A nanobody against a bacterial endonuclease domain

A methionine sits on a helix of the target, a bacterial endonuclease domain, and several side chains of the starting nanobody gather around it. Nearby, a strand offers aromatic rings and backbone hydrogen-bonding groups. Every structure and outcome described here is computed rather than measured.

Target sequence: MSNQYFVYIMTFAGNPVLYTGVTNNLKHRAVKHREKLADGFTKKSNMTKLVYFETCEDVNEAISKEKQIKEDSRQKKLGLIQPMNPEWIDLYENL

Starting nanobody: EVQLVESGGGLVQTGDSLRLSCAASGSISSNAQMAWFRQAPGKQRELVARVLVGGGIYYADFAKVRFTISRDTAKQTVYLQMSSLRPEDTAVYYCAVQGSLKVYWGQGTQVTVSS

Co-folded model of the target and the binder:
């Protein structure tokens, strides 16, 4: 398996809540978020956007970064997102 | 610790083409996201085009037809081929690379399109 990890931030339409994760397969993870099962999740998963990610080759470093970002305030997370994604587009569409 | 150097800007006429280059020095991931932004006088910096990990490409609406982004990962270089240039394309064009928790920016290259 490739030693490539992704630390990412996802949100919904309108950008109300930012959540952070880590994965070794960003495309697959983004699909899973969109395909959440049952009930109200269909509306929620249809609006899920991938708004930030960075790559990392070391799993321990990736986990540490994910924890760090997860604990950051909304304002600090905006500081990660906006420089490369000022339009808040769903980066999944071009993965 | 990453340094980006843009080149290829200049003064051209409406309808001309230009190719911008951005060479990265220092250690970047071969998968690093790279992008071109531009900033016209009195305006905010705006995204022109982005190359994502895996090679997927995004263009801003104004760039979709006339500009092409490409990447040479071996040279750590990203290019922007601009064609059918218009006076409204006049701006400083900046290269950007997504690093860990920060974005690296070049100093920019001026593109001026006269009527």
């Amino acid at each position: 398996m490739s030693n490539q990890y992704f630390v990412y931030i996802m949100t919904f339409a309108g950008n109300p809540v930012l959540y952070t994760g880590v994965t070794n397969n960003l495309k697959h993870r983004a699909v899973k978020h969109r395909e959440k099962l049952a009930d109200g999740f269909t509306k929620k998963s249809n609006m899920t956007k991938l708004v930030y990610f960075e790559t990392c080759e070391d799993v321990n470093e990736a986990i540490s970064k994910e924890k760090q970002i997860k604990e950051d305030s909304r304002q600090k997370k905006l500081g990660l997102i906006q420089p490369m994604n000022p339009e808040w587009i769903d980066l999944y569409e071009n993965l | 610790e990453v340094q980006l150097v843009e080149s290829g800007g200049g003064l051209v006429q409406t309808g001309d083409s230009l190719r911008l280059s951005c060479a990265a020095s220092g250690s970047i991931s071969s998968n690093a996201q790279m992008a071109w932004f531009r900033q016209a006088p009195g305006k905010q910096r705006e995204l022109v085009a982005r190359v994502l990990v895996g090679g997927g490409i995004y263009y801003a609406d104004f760039a979709k037809v006339r500009f092409t982004i490409s990447r040479d990962t071996a040279k750590q270089t990203v290019y922007l081929q601009m064609s059918s240039l218009r006076p409204e394309d006049t701006a400083v064009y900046y290269c950007a690379v997504q690093g860990s928790l920060k974005v690296y920016w070049g100093q920019g290259t001026q593109v001026t399109v006269s009527s």

Numbering runs sequentially along each chain, without an antibody scheme. Edits are always in the binder, and each step is compared with the best design so far, called the reference.

Step 1 edits Leu101 to Phe in CDR3, which appears neutral for predicted binding. Leucine rests against target Ile69 and Leu80 while its backbone hydrogen-bonds to target Glu54. The ring keeps all this and reaches target Lys65 and Gln68, with no evident benefit. The starting design remains the reference.

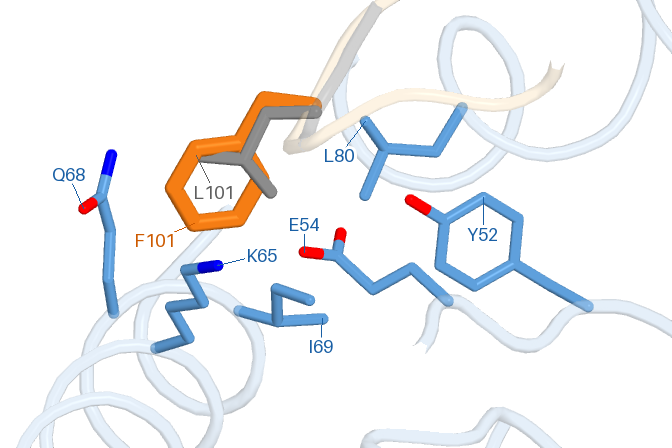
Leu101 to Phe near target Lys65, Gln68, Ile69 and Leu80, with the old side chain gray, the new one orange and target residues blue. The close-ups each come from a single predicted structure, whose polar contacts are dashed; the text goes by what most predictions agree on, which may be fewer bonds.

Step 2 combines Asn31 to Arg, Arg50 to Ile and Tyr58 to Val, and the modeled complex is greatly destabilized. The original residues hydrogen-bond to the target at Gln4, the Met84 backbone and Glu87, respectively. Isoleucine and valine side chains cannot make such bonds, but no reliable binding mode emerges, and the blame cannot be divided.

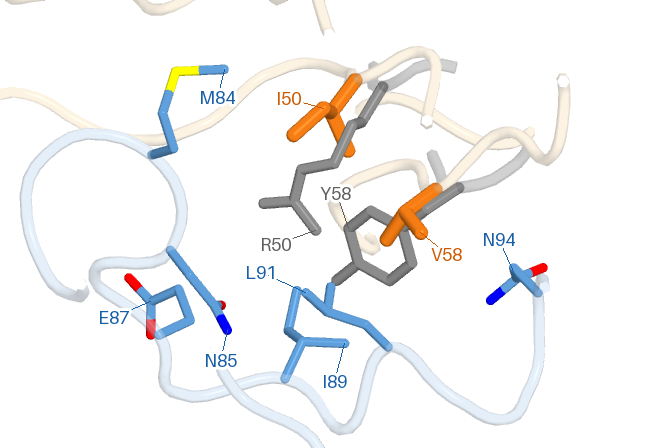
Tyr58 to Val and Arg50 to Ile near target Met84, Glu87 and Ile89.

In step 3, the binder carrying Leu52 to Thr, Val53 to Asn and Gly99 to Gln shows a large loss of predicted affinity. Leu52 and Val53 in CDR2 normally cover target Phe6, Phe53 and Leu91, while Gly99 only grazes the target. Polar replacements probably suit that oily patch poorly, though the variant's placement is uncertain.

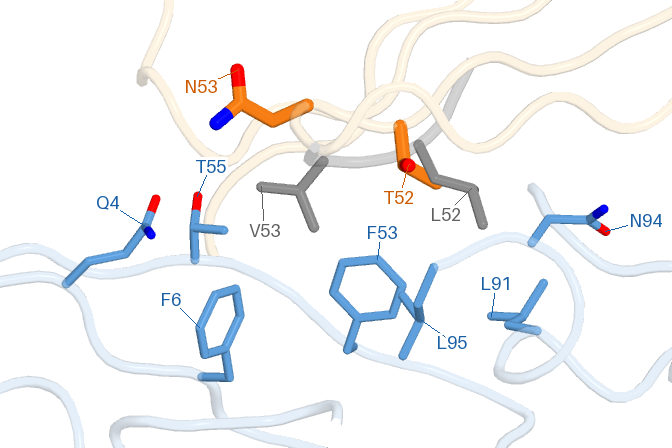
Leu52 to Thr and Val53 to Asn, laid onto the reference pose near target Phe6, Phe53 and Leu91.

With step 4's edits, Val53 to Ile, Gly55 to Asp and Gly99 to Gln, the binder is expected to bind more strongly. Isoleucine keeps target Phe6 and Phe53 and extends to target Leu95. Asp55 makes no lasting contact, and Gln99 merely brushes target Glu54. Elsewhere, binder Asn31, Arg50 and Tyr58 gain packing, while Leu52 loses some and Gln98 and Ser100 each give up a hydrogen bond. Fuller hydrophobic coverage is a plausible cause, but no edit is isolated. All three carry forward into the new reference.

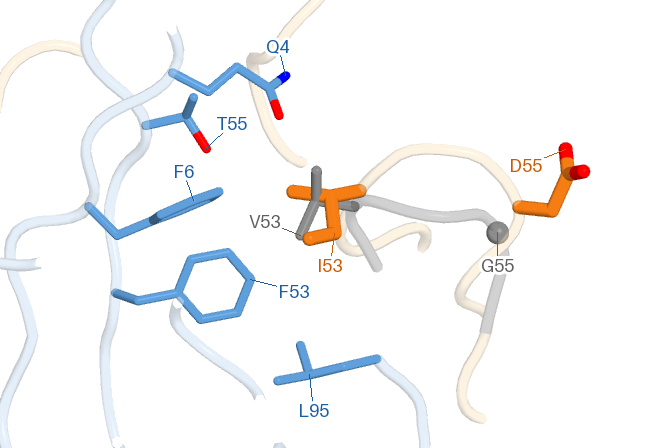
Val53 to Ile and Gly55 to Asp, with target Phe6, Phe53 and Leu95.

Step 5 makes Asn31 to Arg, Ile57 to Ser and Tyr58 to His, which appear to compromise predicted binding severely. Each replacement keeps its predecessor's contacts, with target Gln4 and Thr55, with Asn94, and with Ile89 and Asn94, respectively. Binder Arg50 stops packing against target Met84, but such modest changes hardly explain the drop.

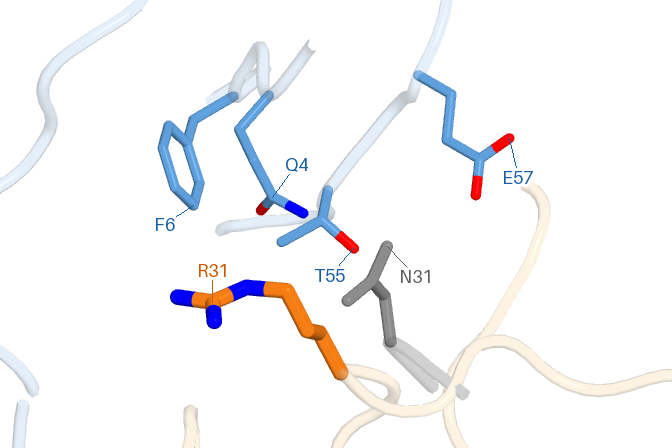
Asn31 to Arg near target Gln4 and Thr55.

When Gln33 to Pro, Leu52 to Phe and Ile53 to Thr are modeled in step 6, the complex is strongly destabilized. Proline loses the hydrogen bond from CDR1 to the target's Phe53 backbone, and threonine leaves the aromatic patch. Phe52 still touches target Phe53, but framework Phe37 parts from target Met84 and Pro86, suggesting that the whole binder shifts.

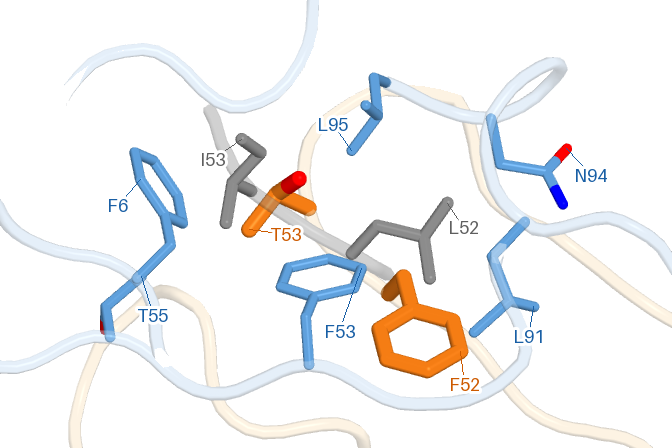
Leu52 to Phe and Ile53 to Thr near target Phe6, Phe53 and Leu91.

In step 7, the binder with Arg50 to Val, Ile57 to Asp and Leu101 to Met shows much lower predicted affinity. No dependable pose is found. Valine cannot reproduce the arginine's hydrogen bond to the target's Met84 backbone, though either of the other edits could also contribute.

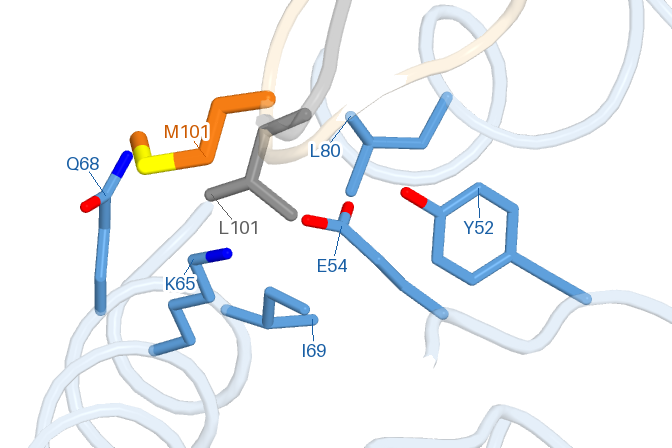
Leu101 to Met, laid onto the reference pose near target Glu54, Lys65 and Ile69.

Step 8 edits Ile53 to Arg alone, and the binder is expected to bind far less strongly. Isoleucine lies against target Phe6, Phe53 and Leu95, whereas the arginine variant cannot be placed with confidence. A long, charged side chain probably fits badly on this nonpolar surface.

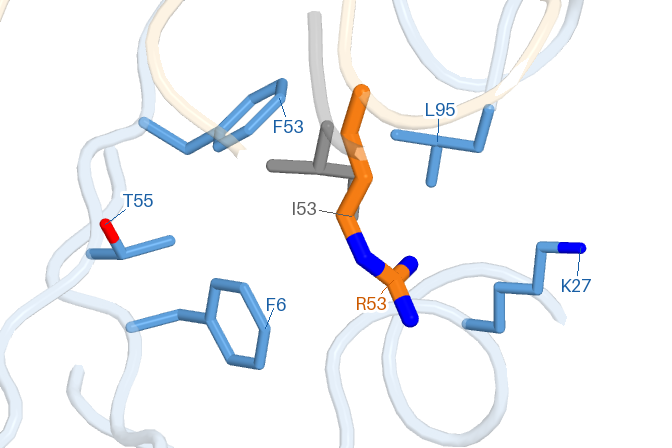
Ile53 to Arg near target Phe6, Phe53 and Leu95.

Step 9, Leu52 to Phe, appears to weaken predicted binding. The ring keeps target Phe53 and Asn94 and adds Leu91, but neighboring binder Ile53 loses its contact with target Phe53. Extra bulk here may come at the neighbor's expense.

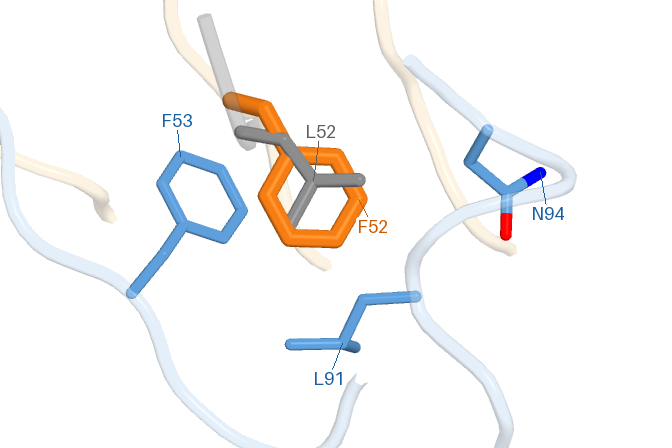
Leu52 to Phe beside target Phe53, Leu91 and Asn94.

When Ile57 to Ala is modeled in step 10, the complex is much less stable. The backbone hydrogen bond to target Asn94 survives, so the contacts do not explain the result. The branched side chain may help shape CDR2, which would also fit the losses in variants containing serine or aspartate here.

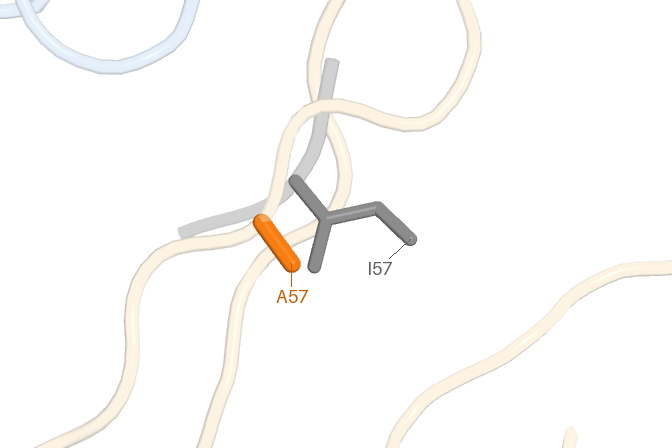
Ile57 to Ala, with no target residue close enough to be drawn.

In step 11, the binder carrying Leu101 to Phe shows a gain in predicted affinity. In this reference, leucine packs only against target Lys65. The ring adds target Val7, Glu54, Cys56 and Ile69 and keeps the backbone bond to Glu54. Binder Gln98 trades packing on target Tyr52 for a hydrogen bond to target Glu54. The same edit is neutral in step 1, so the intervening edits may let the ring settle differently between strand and helix. Phe101 joins the reference.

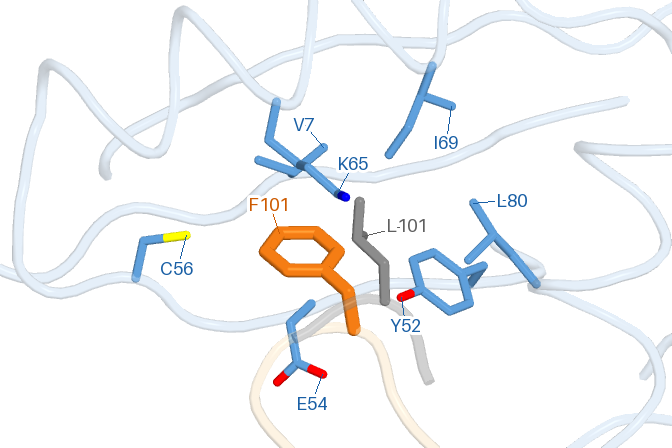
Leu101 to Phe among target Val7, Glu54, Cys56, Lys65 and Ile69.

With Gly56 to Ser, Tyr58 to Phe and Phe101 to Leu in step 12, the binder is expected to bind much more weakly. Gly56 scarcely meets target Asn94, Tyr58 rests on target Ile89 and Asn94, and the variant has no trustworthy pose. Giving up the ring at 101 probably costs something, but the CDR2 edits may matter too.

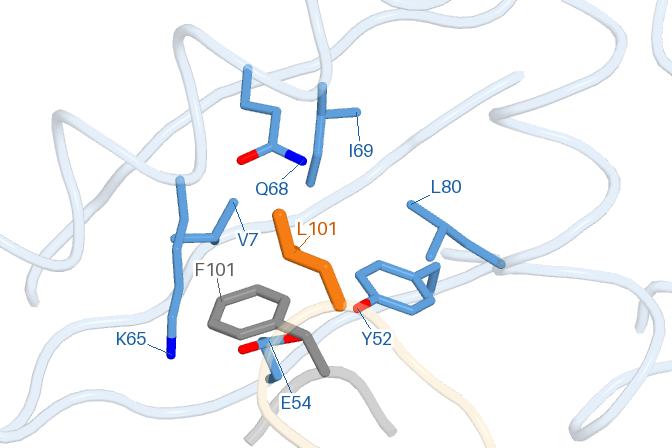
Phe101 to Leu near target Val7, Lys65 and Ile69.

Step 13, Ala35 to Ile, appears to compromise predicted binding badly. The small CDR1 alanine touches target Met84, and with isoleucine no convincing complex forms. The larger side chain likely takes space that the methionine needs.

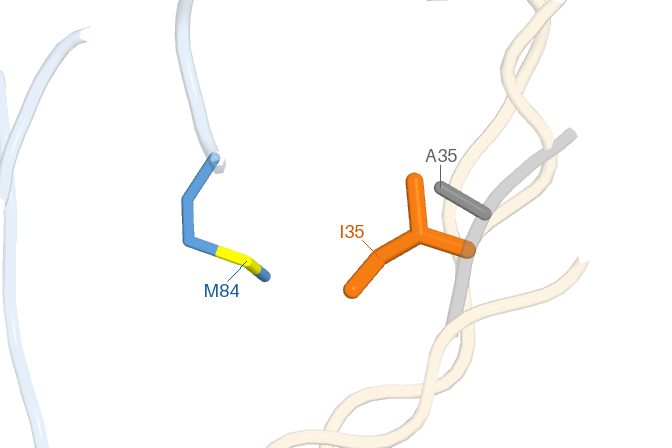
Ala35 to Ile beside target Met84.

When Ser100 to Asn is modeled in step 14, the complex is essentially unaffected. Both residues hydrogen-bond to target Glu54 through their backbone, which may explain the tolerance. The reference keeps serine.

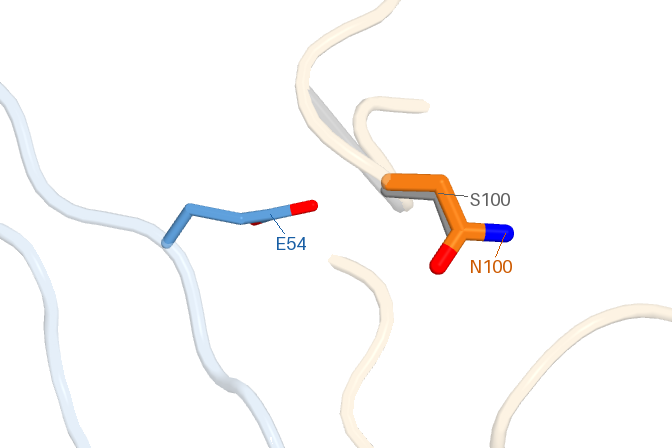
Ser100 to Asn beside target Glu54.

In step 15, the binder carrying Arg50 to Asp shows a steep fall in predicted affinity. Arginine bonds to the target's Met84 backbone and lies along target Met84 and Leu91. Short, negative aspartate probably can do neither, although its pose is too uncertain to tell.

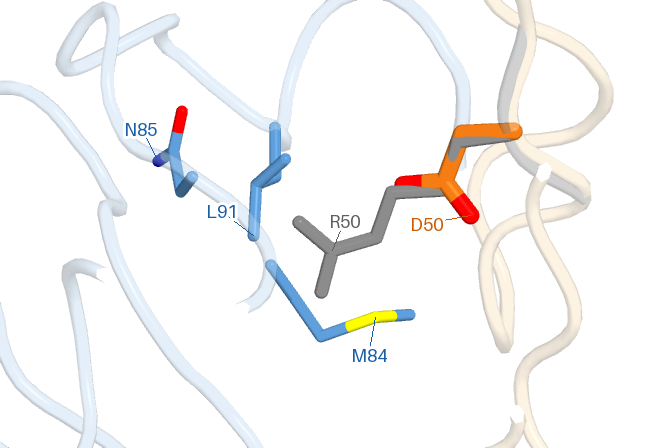
Arg50 to Asp, laid onto the reference pose near target Met84, Asn85 and Leu91.

With Gln33 to Pro, Ser100 to Gly and Phe101 to Gly in step 16, the binder is expected to bind far less tightly. All three positions lose their hydrogen bonds, to the target's Phe53 backbone or Glu54, and retain only glancing contacts. Binder Asn31 also releases target Gln4 and Thr55, suggesting a general loosening along the strand.

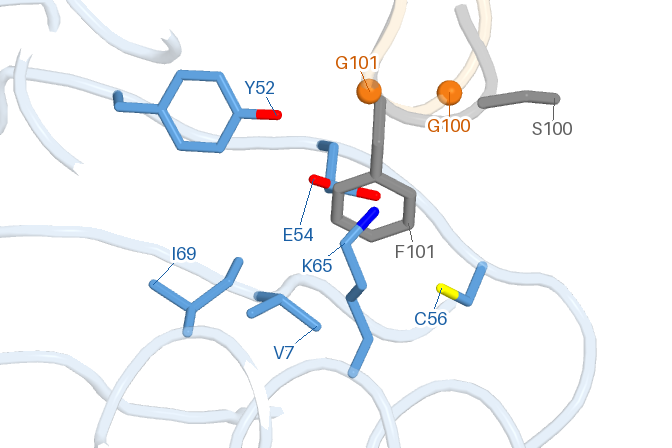
Phe101 to Gly and Ser100 to Gly near target Val7, Glu54 and Lys65.

Step 17 combines Leu52 to Tyr, Ser100 to Asn and Phe101 to Leu, which appear to reduce predicted binding sharply. The new tyrosine reaches target Leu95 and bonds to the target's Leu91 backbone, and Asn100 bonds to target Lys65. However, Leu101 loses target Val7 and Cys56, and binder Asn31 and Gln98 each lose a hydrogen bond. Since Asn100 alone is neutral, the other two edits are the likelier causes.

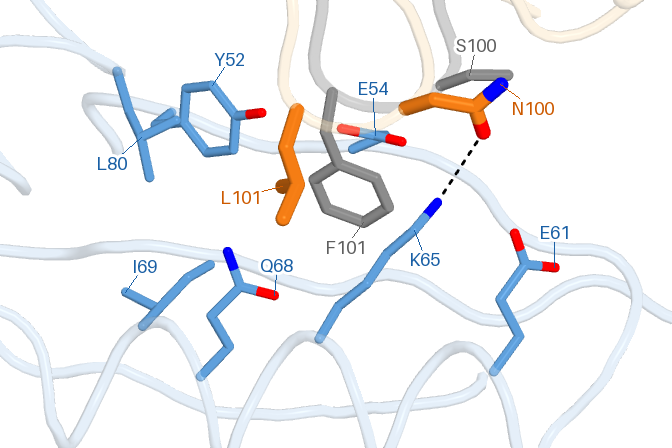
Phe101 to Leu and Ser100 to Asn near target Glu54, Lys65 and Ile69.

When Ile53 to Pro, Ser100 to Asn and Phe101 to Leu are modeled in step 18, the complex is heavily destabilized. No credible pose remains. Proline may distort CDR2 at the aromatic patch just as CDR3 loses its ring, but these effects are not separated.

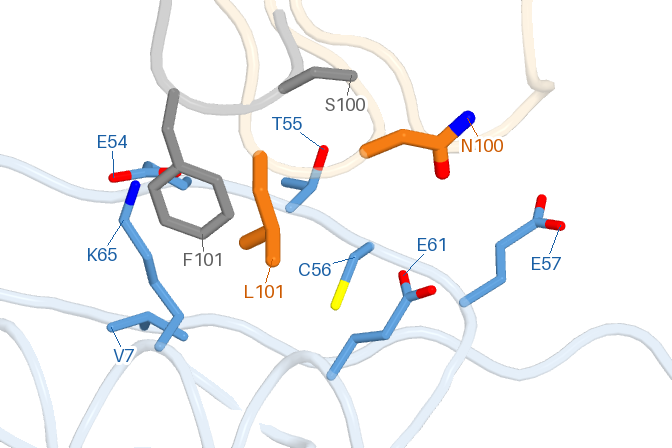
Phe101 to Leu and Ser100 to Asn near target Val7, Glu54 and Cys56.

The best design overall is the reference from step 11, carrying Val53 to Ile, Gly55 to Asp, Gly99 to Gln and Leu101 to Phe. Its interface is confidently modeled, and it is predicted to bind far better than the start.

Final nanobody: EVQLVESGGGLVQTGDSLRLSCAASGSISSNAQMAWFRQAPGKQRELVARVLIGDGIYYADFAKVRFTISRDTAKQTVYLQMSSLRPEDTAVYYCAVQQSFKVYWGQGTQVTVSS

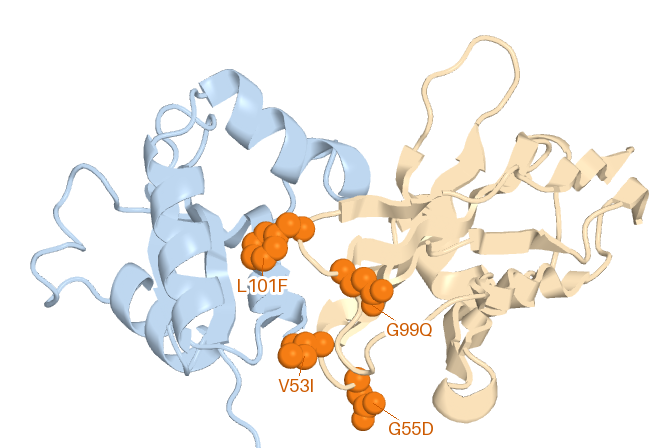
The final complex, with the target pale blue, the binder pale orange and side chains that differ from the start as orange spheres.

Around target Met84, the predictions favor a small alanine at binder position 35 and a long, hydrogen-bonding arginine at 50, with Phe37, Val103 and Trp105 packing nearby. Over target Phe6, Phe53, Leu91 and Leu95, they favor aliphatic residues, leucine at 52 and isoleucine at 53. Isoleucine is also preferred at 57. In this background, position 101 does best as phenylalanine, reaching target Val7, Cys56 and Ile69, while 100 accepts serine or asparagine. Binder Asn31, Gln33 and Gln98 supply hydrogen bonds and Tyr58 packs on target Ile89, though none is tested alone.

The predictions argue against bulk at 35, an acid at 50, a ring at 52, arginine at 53 and trimming 57, even when a replacement keeps or adds contacts.